# Reading a minibinder's interface with a chemotaxis protein

The target is a chemotaxis signal transduction protein, or possibly one domain of it: MLLLTFRVAHDLYAVAAERVVEVVPRIELRPIPHAPESLAGLFNYRGKAVPVIDLGVLLGSTPCLERLHTRVILVDEPGGRGERLIGLVAENVSDVIMVKQEQVVLAAMNMEQAPYLGTVVRTEMGLVQVISVDKVLPKSLREGIFGPPSEAP

The starting design is a 70-residue minibinder: MDPELEKQIEKGAELFLKVYNHSEEDEISRPVKFYSKEGKVYLFELTAYLEGGEFKPKARFLRVYPESEQ

The predicted pose of the binder on its target:
Amino acid sequence: MLLLTFRVAHDLYAVAAERVVEVVPRIELRPIPHAPESLAGLFNYRGKAVPVIDLGVLLGSTPCLERLHTRVILVDEPGGRGERLIGLVAENVSDVIMVKQEQVVLAAMNMEQAPYLGTVVRTEMGLVQVISVDKVLPKSLREGIFGPPSEAP
Amino acid sequence: MDPELEKQIEKGAELFLKVYNHSEEDEISRPVKFYSKEGKVYLFELTAYLEGGEFKPKARFLRVYPESEQ
């Protein structure tokens, strides 16, 4: 499994590399009125409106946007085919790693409050929490931003 | 080499480029381990390098280790 690793505060996280479209530096965001705190705003990426999640806020920590070494990881939303993107703000986006199944030490717990928490893997850098990018944006908010999923794609 | 592993190496090089395409350095490289289905460990040097005003990806084979060496 190929992962892109990064930090939120002092903890290690990752996303599946297959979901990554691009990693961009700090960007200016347009605020979304009445959005949850974790939804930092909208980014115009090549004419597409991209909702941006601050993973620091999402994970119950301080905002990553207040940090100096932040990047925005643009990920492909399921069924979007590159047309429905989500931005994830994280710190110290650095390592591309491949992990084996034997490195999985904790399966996804499927917690209702934190459905985006996937497996935990042991690496040479320590424990890495995988984030399920398809679950970082609540379904109702996703439909409000992107519209409902097409029933006939 | 296994076609699926070759595909993963290509994806790894593309991802490495996506991470470092805004680097202040003209070239950056990292060794990355890839695992075959047979359990062999392939070490590749992934590179993002600036050429003609654009960053470009490169993956260079370094070595292969026997199964269970790590």

The site lies mostly on the target's strands. Target L4, A17, V20 and V96 form a hydrophobic patch that meets the binder's first helix. The loop after that helix lies against target V24 and P25, while the binder's first strand reaches target M98, K100 and E124.

Every structure and binding effect here is computed, and none is measured. Each mutant is built from and compared with the baseline, the best design so far. Residues belong to the binder unless marked as the target's.

## The first helix and first strand

On the helix, F16 rests against target V96, and V19 against target L4. What happens when F16W+V19A enlarges one and shrinks the other?

Result: Predicted affinity falls, and the starting design remains the baseline. W16 only grazes target S94, D95 and V96, and A19 hardly reaches target L4. Alanine is probably too short, and the bigger ring seems to offer no snug packing in return.

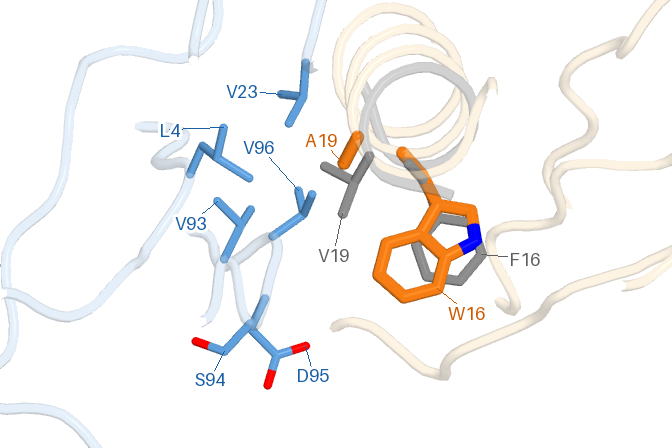
F16W+V19A near target L4, S94, D95 and V96, with old side chains in gray, new ones in orange and target residues in blue. Each close-up shows one of several predicted models, with close polar atoms joined by dashes; the text follows the consensus of the predictions, so the two can differ.

N21, in the loop, brushes target E22 and V23, while Y35, on the strand, lies against target M98 and K100. How does N21F+Y35H fare?

Result: The mutant is far inferior by the score, and its position on the target cannot be predicted reliably. Histidine may cover those two long target side chains less well than tyrosine, but the new phenylalanine could equally be responsible.

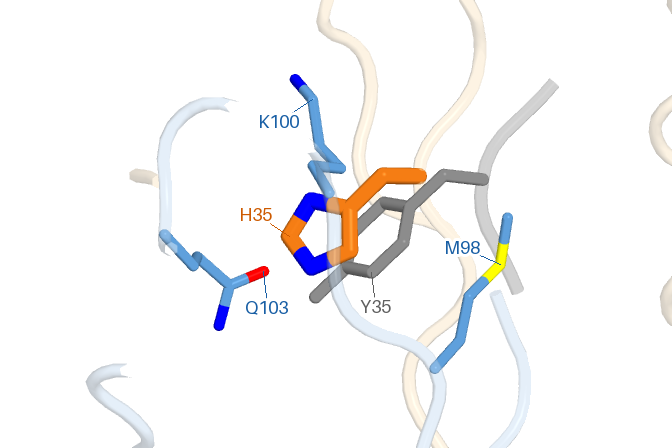
Y35H beside target M98, K100 and Q103.

V19 touches target L4, and K33 forms a salt bridge with target E124. What follows from V19M+K33I?

Result: Predicted affinity falls steeply, and no dependable bound arrangement emerges. Isoleucine cannot pair with a negative charge, and flexible methionine may fit less neatly than compact valine. Either could account for the loss.

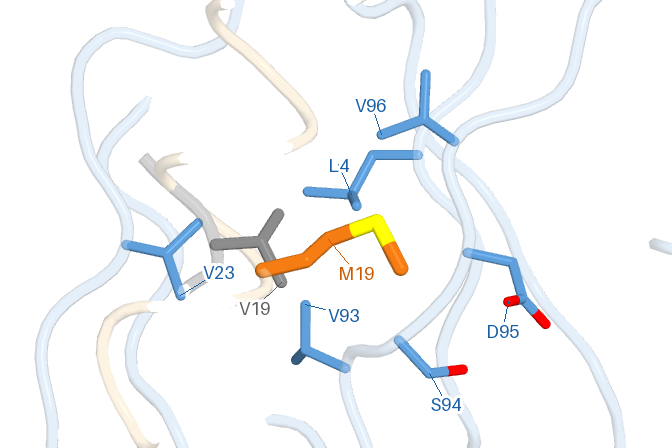
V19M, overlaid on the baseline's pose, near target L4, V23 and V96.

## The periphery and the hydrophobic surface

Neither E6 on the helix nor F44 on the second strand keeps steady contact with the target. What does E6K+F44Y do?

Result: Predicted affinity rises, and this mutant becomes the baseline. Neither new residue has a steady contact, but E67, in a loop, gains a salt bridge with target K100. The effect may be indirect, through overall charge or a shift in the fold, and cannot be assigned to either change alone.

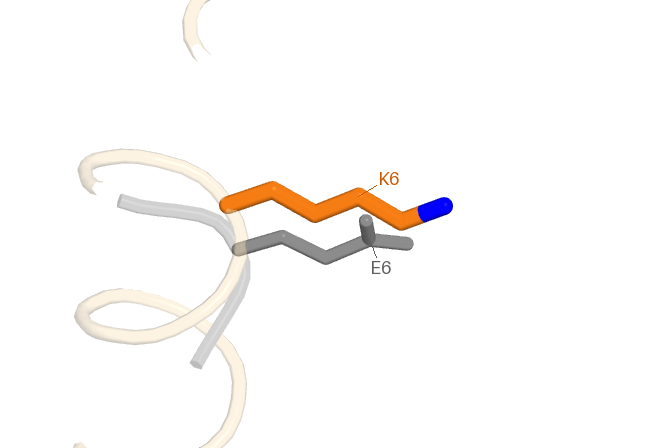
E6K, with no target residue close enough to draw.

G12 sits just within reach of target L2 and V96, and F34 leans on target M98. What if G12W+F34W puts tryptophan at both?

Result: By the score, this pair is far inferior. The binder's placement is uncertain, so crowding is only a guess. Glycine allows a close approach that tryptophan could block, and position 34 may also lack room for a double ring.

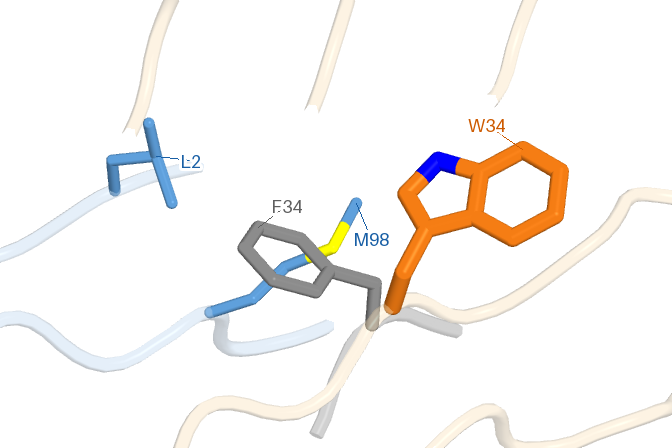
F34W next to target L2 and M98.

F16 contacts target V96, while E67 both lies against target K100 and pairs with its charge. Where does F16M+E67Y leave the design?

Result: It is inferior by the score. M16 makes only glancing contact with target V96, and Y67 still rests on target K100 but has no salt bridge. Looser packing and the missing charge pair are both plausible costs.

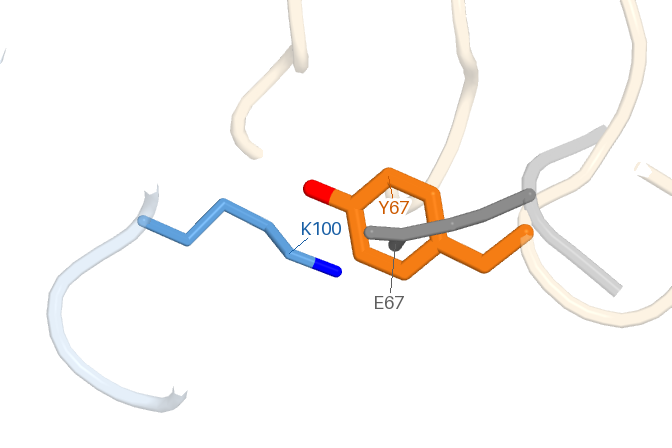
E67Y beside target K100.

L15 nestles among target A17, V20 and V96, and K33 pairs with target E124. How does the interface respond to two aromatic rings, L15F+K33Y?

Result: There is a large fall in predicted affinity, with no trustworthy model of the complex. A flat, rigid ring may not fit where branched leucine does, and tyrosine lacks the positive charge that complements target E124.

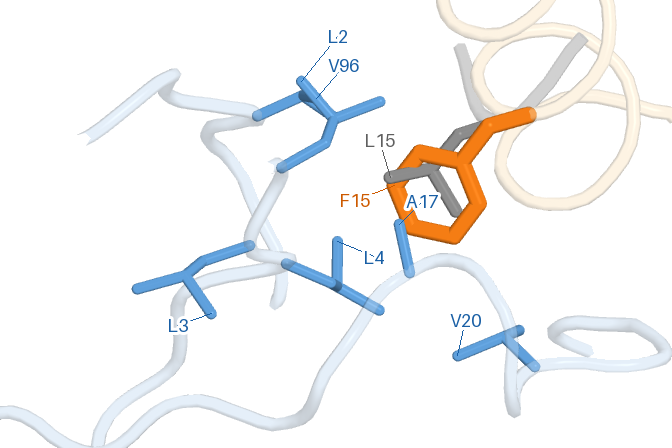
L15F among target L4, A17, V20 and V96.

## The loop after the helix

In the baseline, H22 hydrogen-bonds to target E22 and lies against target V24 and P25, while K33 bridges to target E124. What comes of H22F+K33F?

Result: The mutant is far inferior by the score, and its binding geometry is unresolved. Phenylalanine can supply neither histidine's hydrogen bond nor lysine's charge, so the design probably gives up polar interactions at both places.

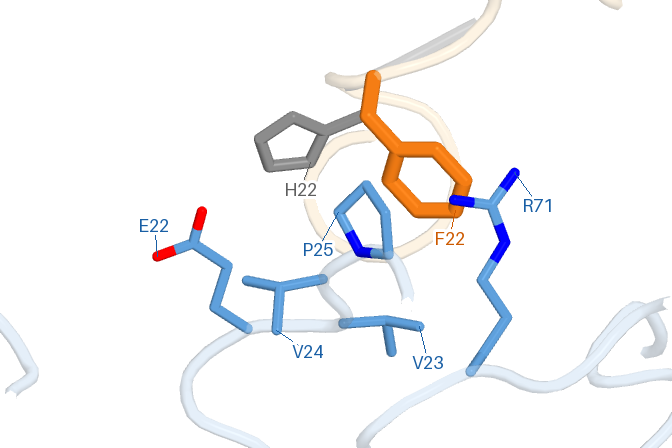
H22F, overlaid on the baseline's pose, near target E22, V24 and P25.

Tyrosine offers both a ring and a hydroxyl. What happens with G12Y+H22Y, which replaces the glycine skimming target L2 and V96 and the histidine at target E22, V24 and P25?

Result: Predicted affinity falls sharply, and the contacts cannot be read with confidence. Position 22 may need a small polar ring, or position 12 may have no room for bulk. Both ideas fit the earlier mutants, but neither is tested alone.

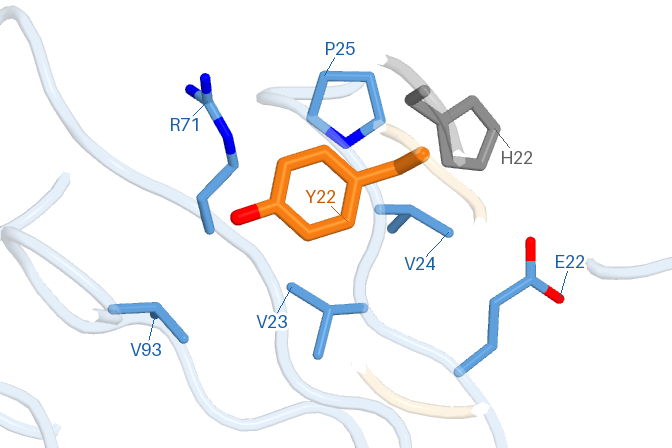
H22Y near target E22, V24, P25 and R71.

## Along the helix and across the strands

E10 on the helix and K40 on the second strand have no lasting target contacts. What is the effect of removing their charges with E10Q+K40L?

Result: This mutant is superior by the score, and both changes join the baseline. Q10 and L40 have no lasting target contacts either, so the interface does not explain the gain.

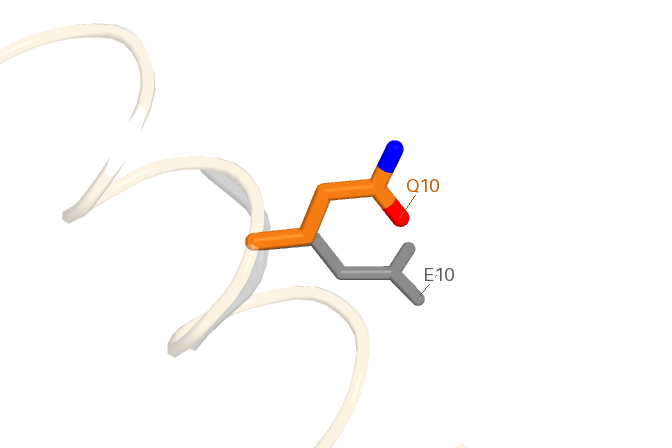
E10Q, with no target residue within drawing distance.

In this baseline, L15 touches target L4, A17, V20 and V96, and V19 also meets target L4. What should we expect from L15E+V19Y?

Result: Predicted affinity falls a long way, and the binder finds no well-defined position. Burying glutamate's charge among hydrophobic side chains is likely to be costly, and tyrosine may be too large for valine's place.

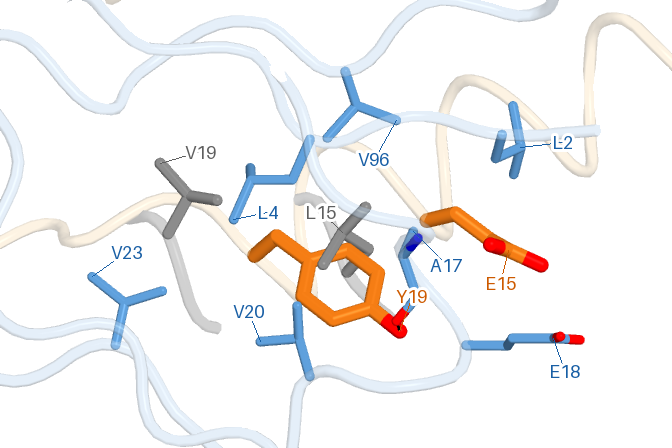
L15E+V19Y facing target L4, A17, V20, V23 and V96.

E14 on the helix and R30 on the first strand do not consistently touch the target. How does E14N+R30K compare?

Result: Predicted affinity rises, making this the new baseline. K30 forms a salt bridge with target D95, Y20 gains packing against target S94, and N14 has no steady partner. The new charge pair is an appealing explanation, though E14N may contribute too.

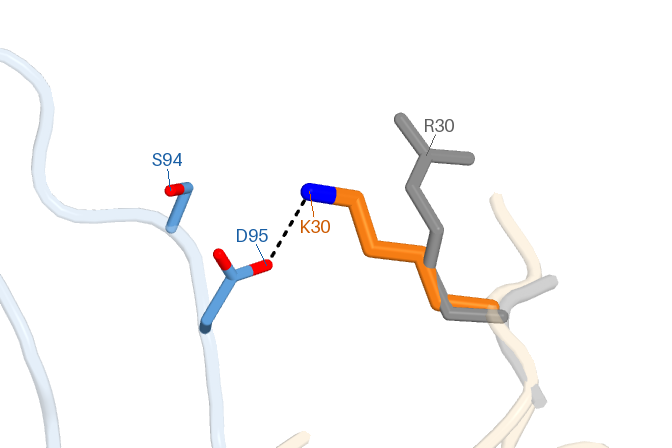
R30K beside target S94 and D95.

## The helix face and its neighbours

F16 sits against target V96. K18 touches target V21, hydrogen-bonds to the backbone of target V20, and shares a backbone-to-backbone hydrogen bond with target V23. What does F16L+K18R bring?

Result: It is far inferior by the score. R18 keeps all of lysine's contacts, but L16 scarcely reaches target V96. Elsewhere, V19 picks up target V23 and Y20 stops packing against target S94. Weaker packing at position 16 is a likely cause, as with tryptophan and methionine there, though arginine may carry a cost of its own.

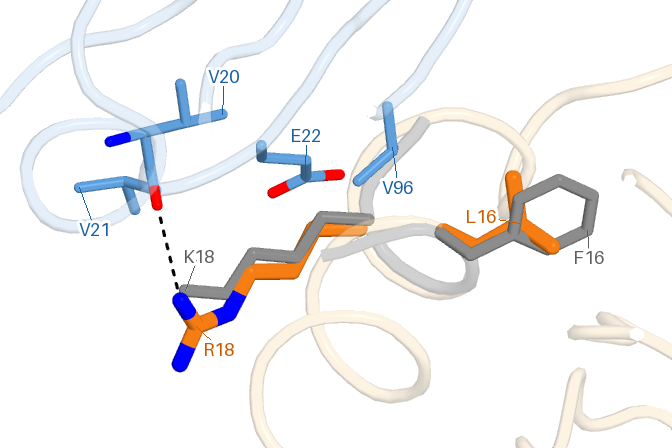
F16L+K18R near target V20, V21, E22 and V96.

K18 engages target V20, V21 and V23, and K30 pairs with target D95. What happens when K18V+K30Y replaces both lysines?

Result: Predicted affinity falls heavily, leaving no reliable picture of the complex. Valine has no side-chain donor for a hydrogen bond and is less suited to a helix, while tyrosine cannot form the salt bridge. Any of these may matter.

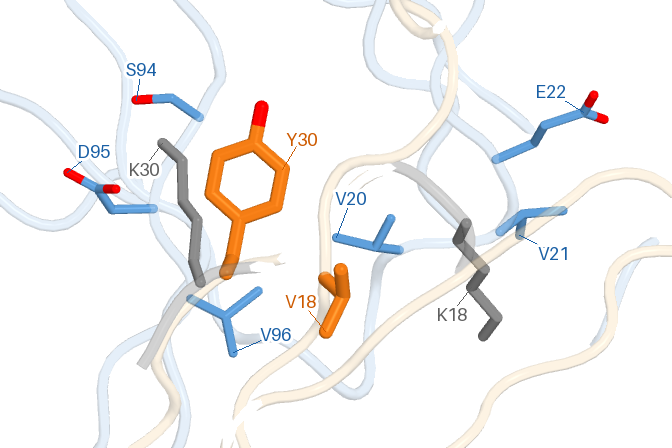
K18V+K30Y, overlaid on the baseline's pose, near target V20, V21 and D95.

L15 now contacts target A17, V20 and V96, with V19 on target L4. How does L15M+V19Y, which leaves both positions uncharged, turn out?

Result: By the score it is far inferior. M15 keeps target A17 and V96 but loses target V20, and Y19 meets target V23 in place of target L4. F16 and Y20 also lose their packing on target V96 and S94, respectively, which suggests that the new side chains disturb how the helix sits.

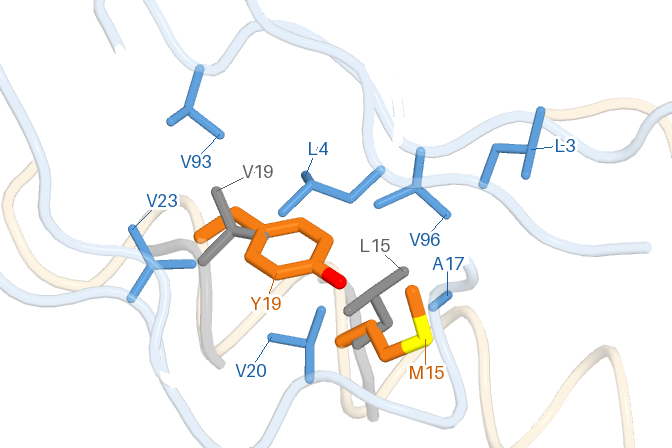
L15M+V19Y among target L4, A17, V20, V23 and V96.

K6 has no regular target partner, and N21 lightly touches target E22 and V23. What about K6E+N21Q, which restores the original glutamate and lengthens the loop's amide side chain?

Result: Predicted affinity is about level, so the baseline keeps K6 and N21. E6 has no regular partner either, while Q21 hydrogen-bonds to target E22. V19 gains contact with target V23, and F16 loses its packing on target V96. The gains and losses may cancel, and lysine at position 6 appears dispensable in this setting.

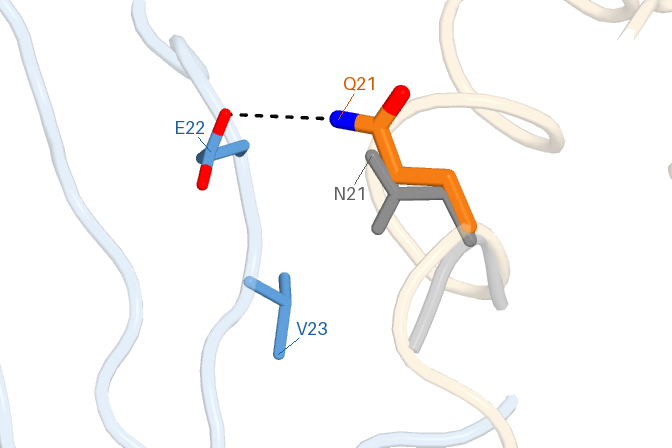
N21Q beside target E22 and V23.

K11 just brushes target L2, and V19 rests on target L4. What does K11I+V19R do as it moves a positive charge along the helix?

Result: Predicted affinity falls greatly. I11 settles against target L2, and R19 lies along target V93 and S94, hydrogen-bonding to their backbones. However, position 19 no longer packs against target L4, nor Y20 against target S94. The new contacts apparently fail to repay those losses, or the cost of bringing a charge close to the hydrophobic patch.

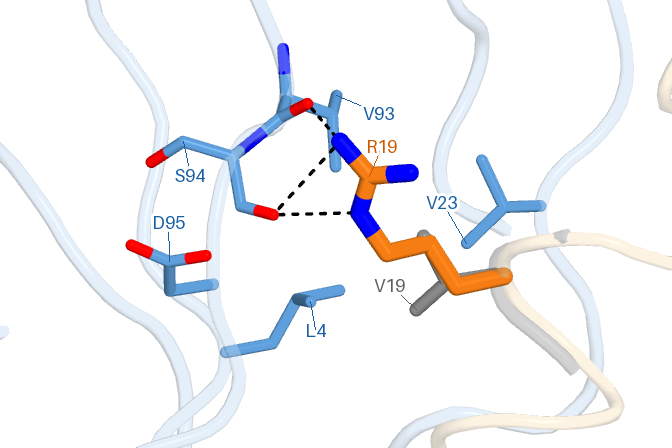
V19R near target L4, V93 and S94.

## The whole interface

The best design carries E6K+F44Y, E10Q+K40L and E14N+R30K. It is far superior to the start by the score, and its interface is predicted with confidence.

Its sequence is: MDPELKKQIQKGANLFLKVYNHSEEDEISKPVKFYSKEGLVYLYELTAYLEGGEFKPKARFLRVYPESEQ

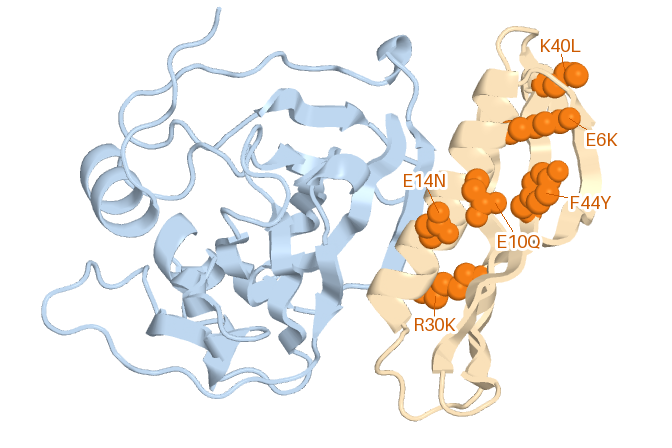
The final complex, with the target in pale blue, the binder in pale orange and the side chains that differ from the start as orange spheres.

What, then, does this target want from a binder? The predictions favor closely fitted hydrophobic side chains on the helix: leucine at 15 against target A17, V20 and V96, phenylalanine at 16 against target V96, and compact valine at 19 against target L4. On the strand, the rings of F34 and Y35 cover target M98, with Y35 also reaching target K100.

Around that core, they favor polar partners. K18 and Y20 hydrogen-bond to the target's backbone, and the small ring of H22 bonds to target E22 while resting on target V24 and P25. Opposite charges complete the interface: K30 with target D95, K33 with target E124, and E67 with target K100.

The predictions disfavor bulk at G12, resized or charged side chains in the hydrophobic core, and trading salt bridges or hydrogen bonds for hydrophobic surface. Because the changes come in pairs, each lesson about a single position is an inference. Every predicted gain here comes from changing residues that had no steady target contact, so the favored approach is to preserve the fitted core and adjust its surroundings.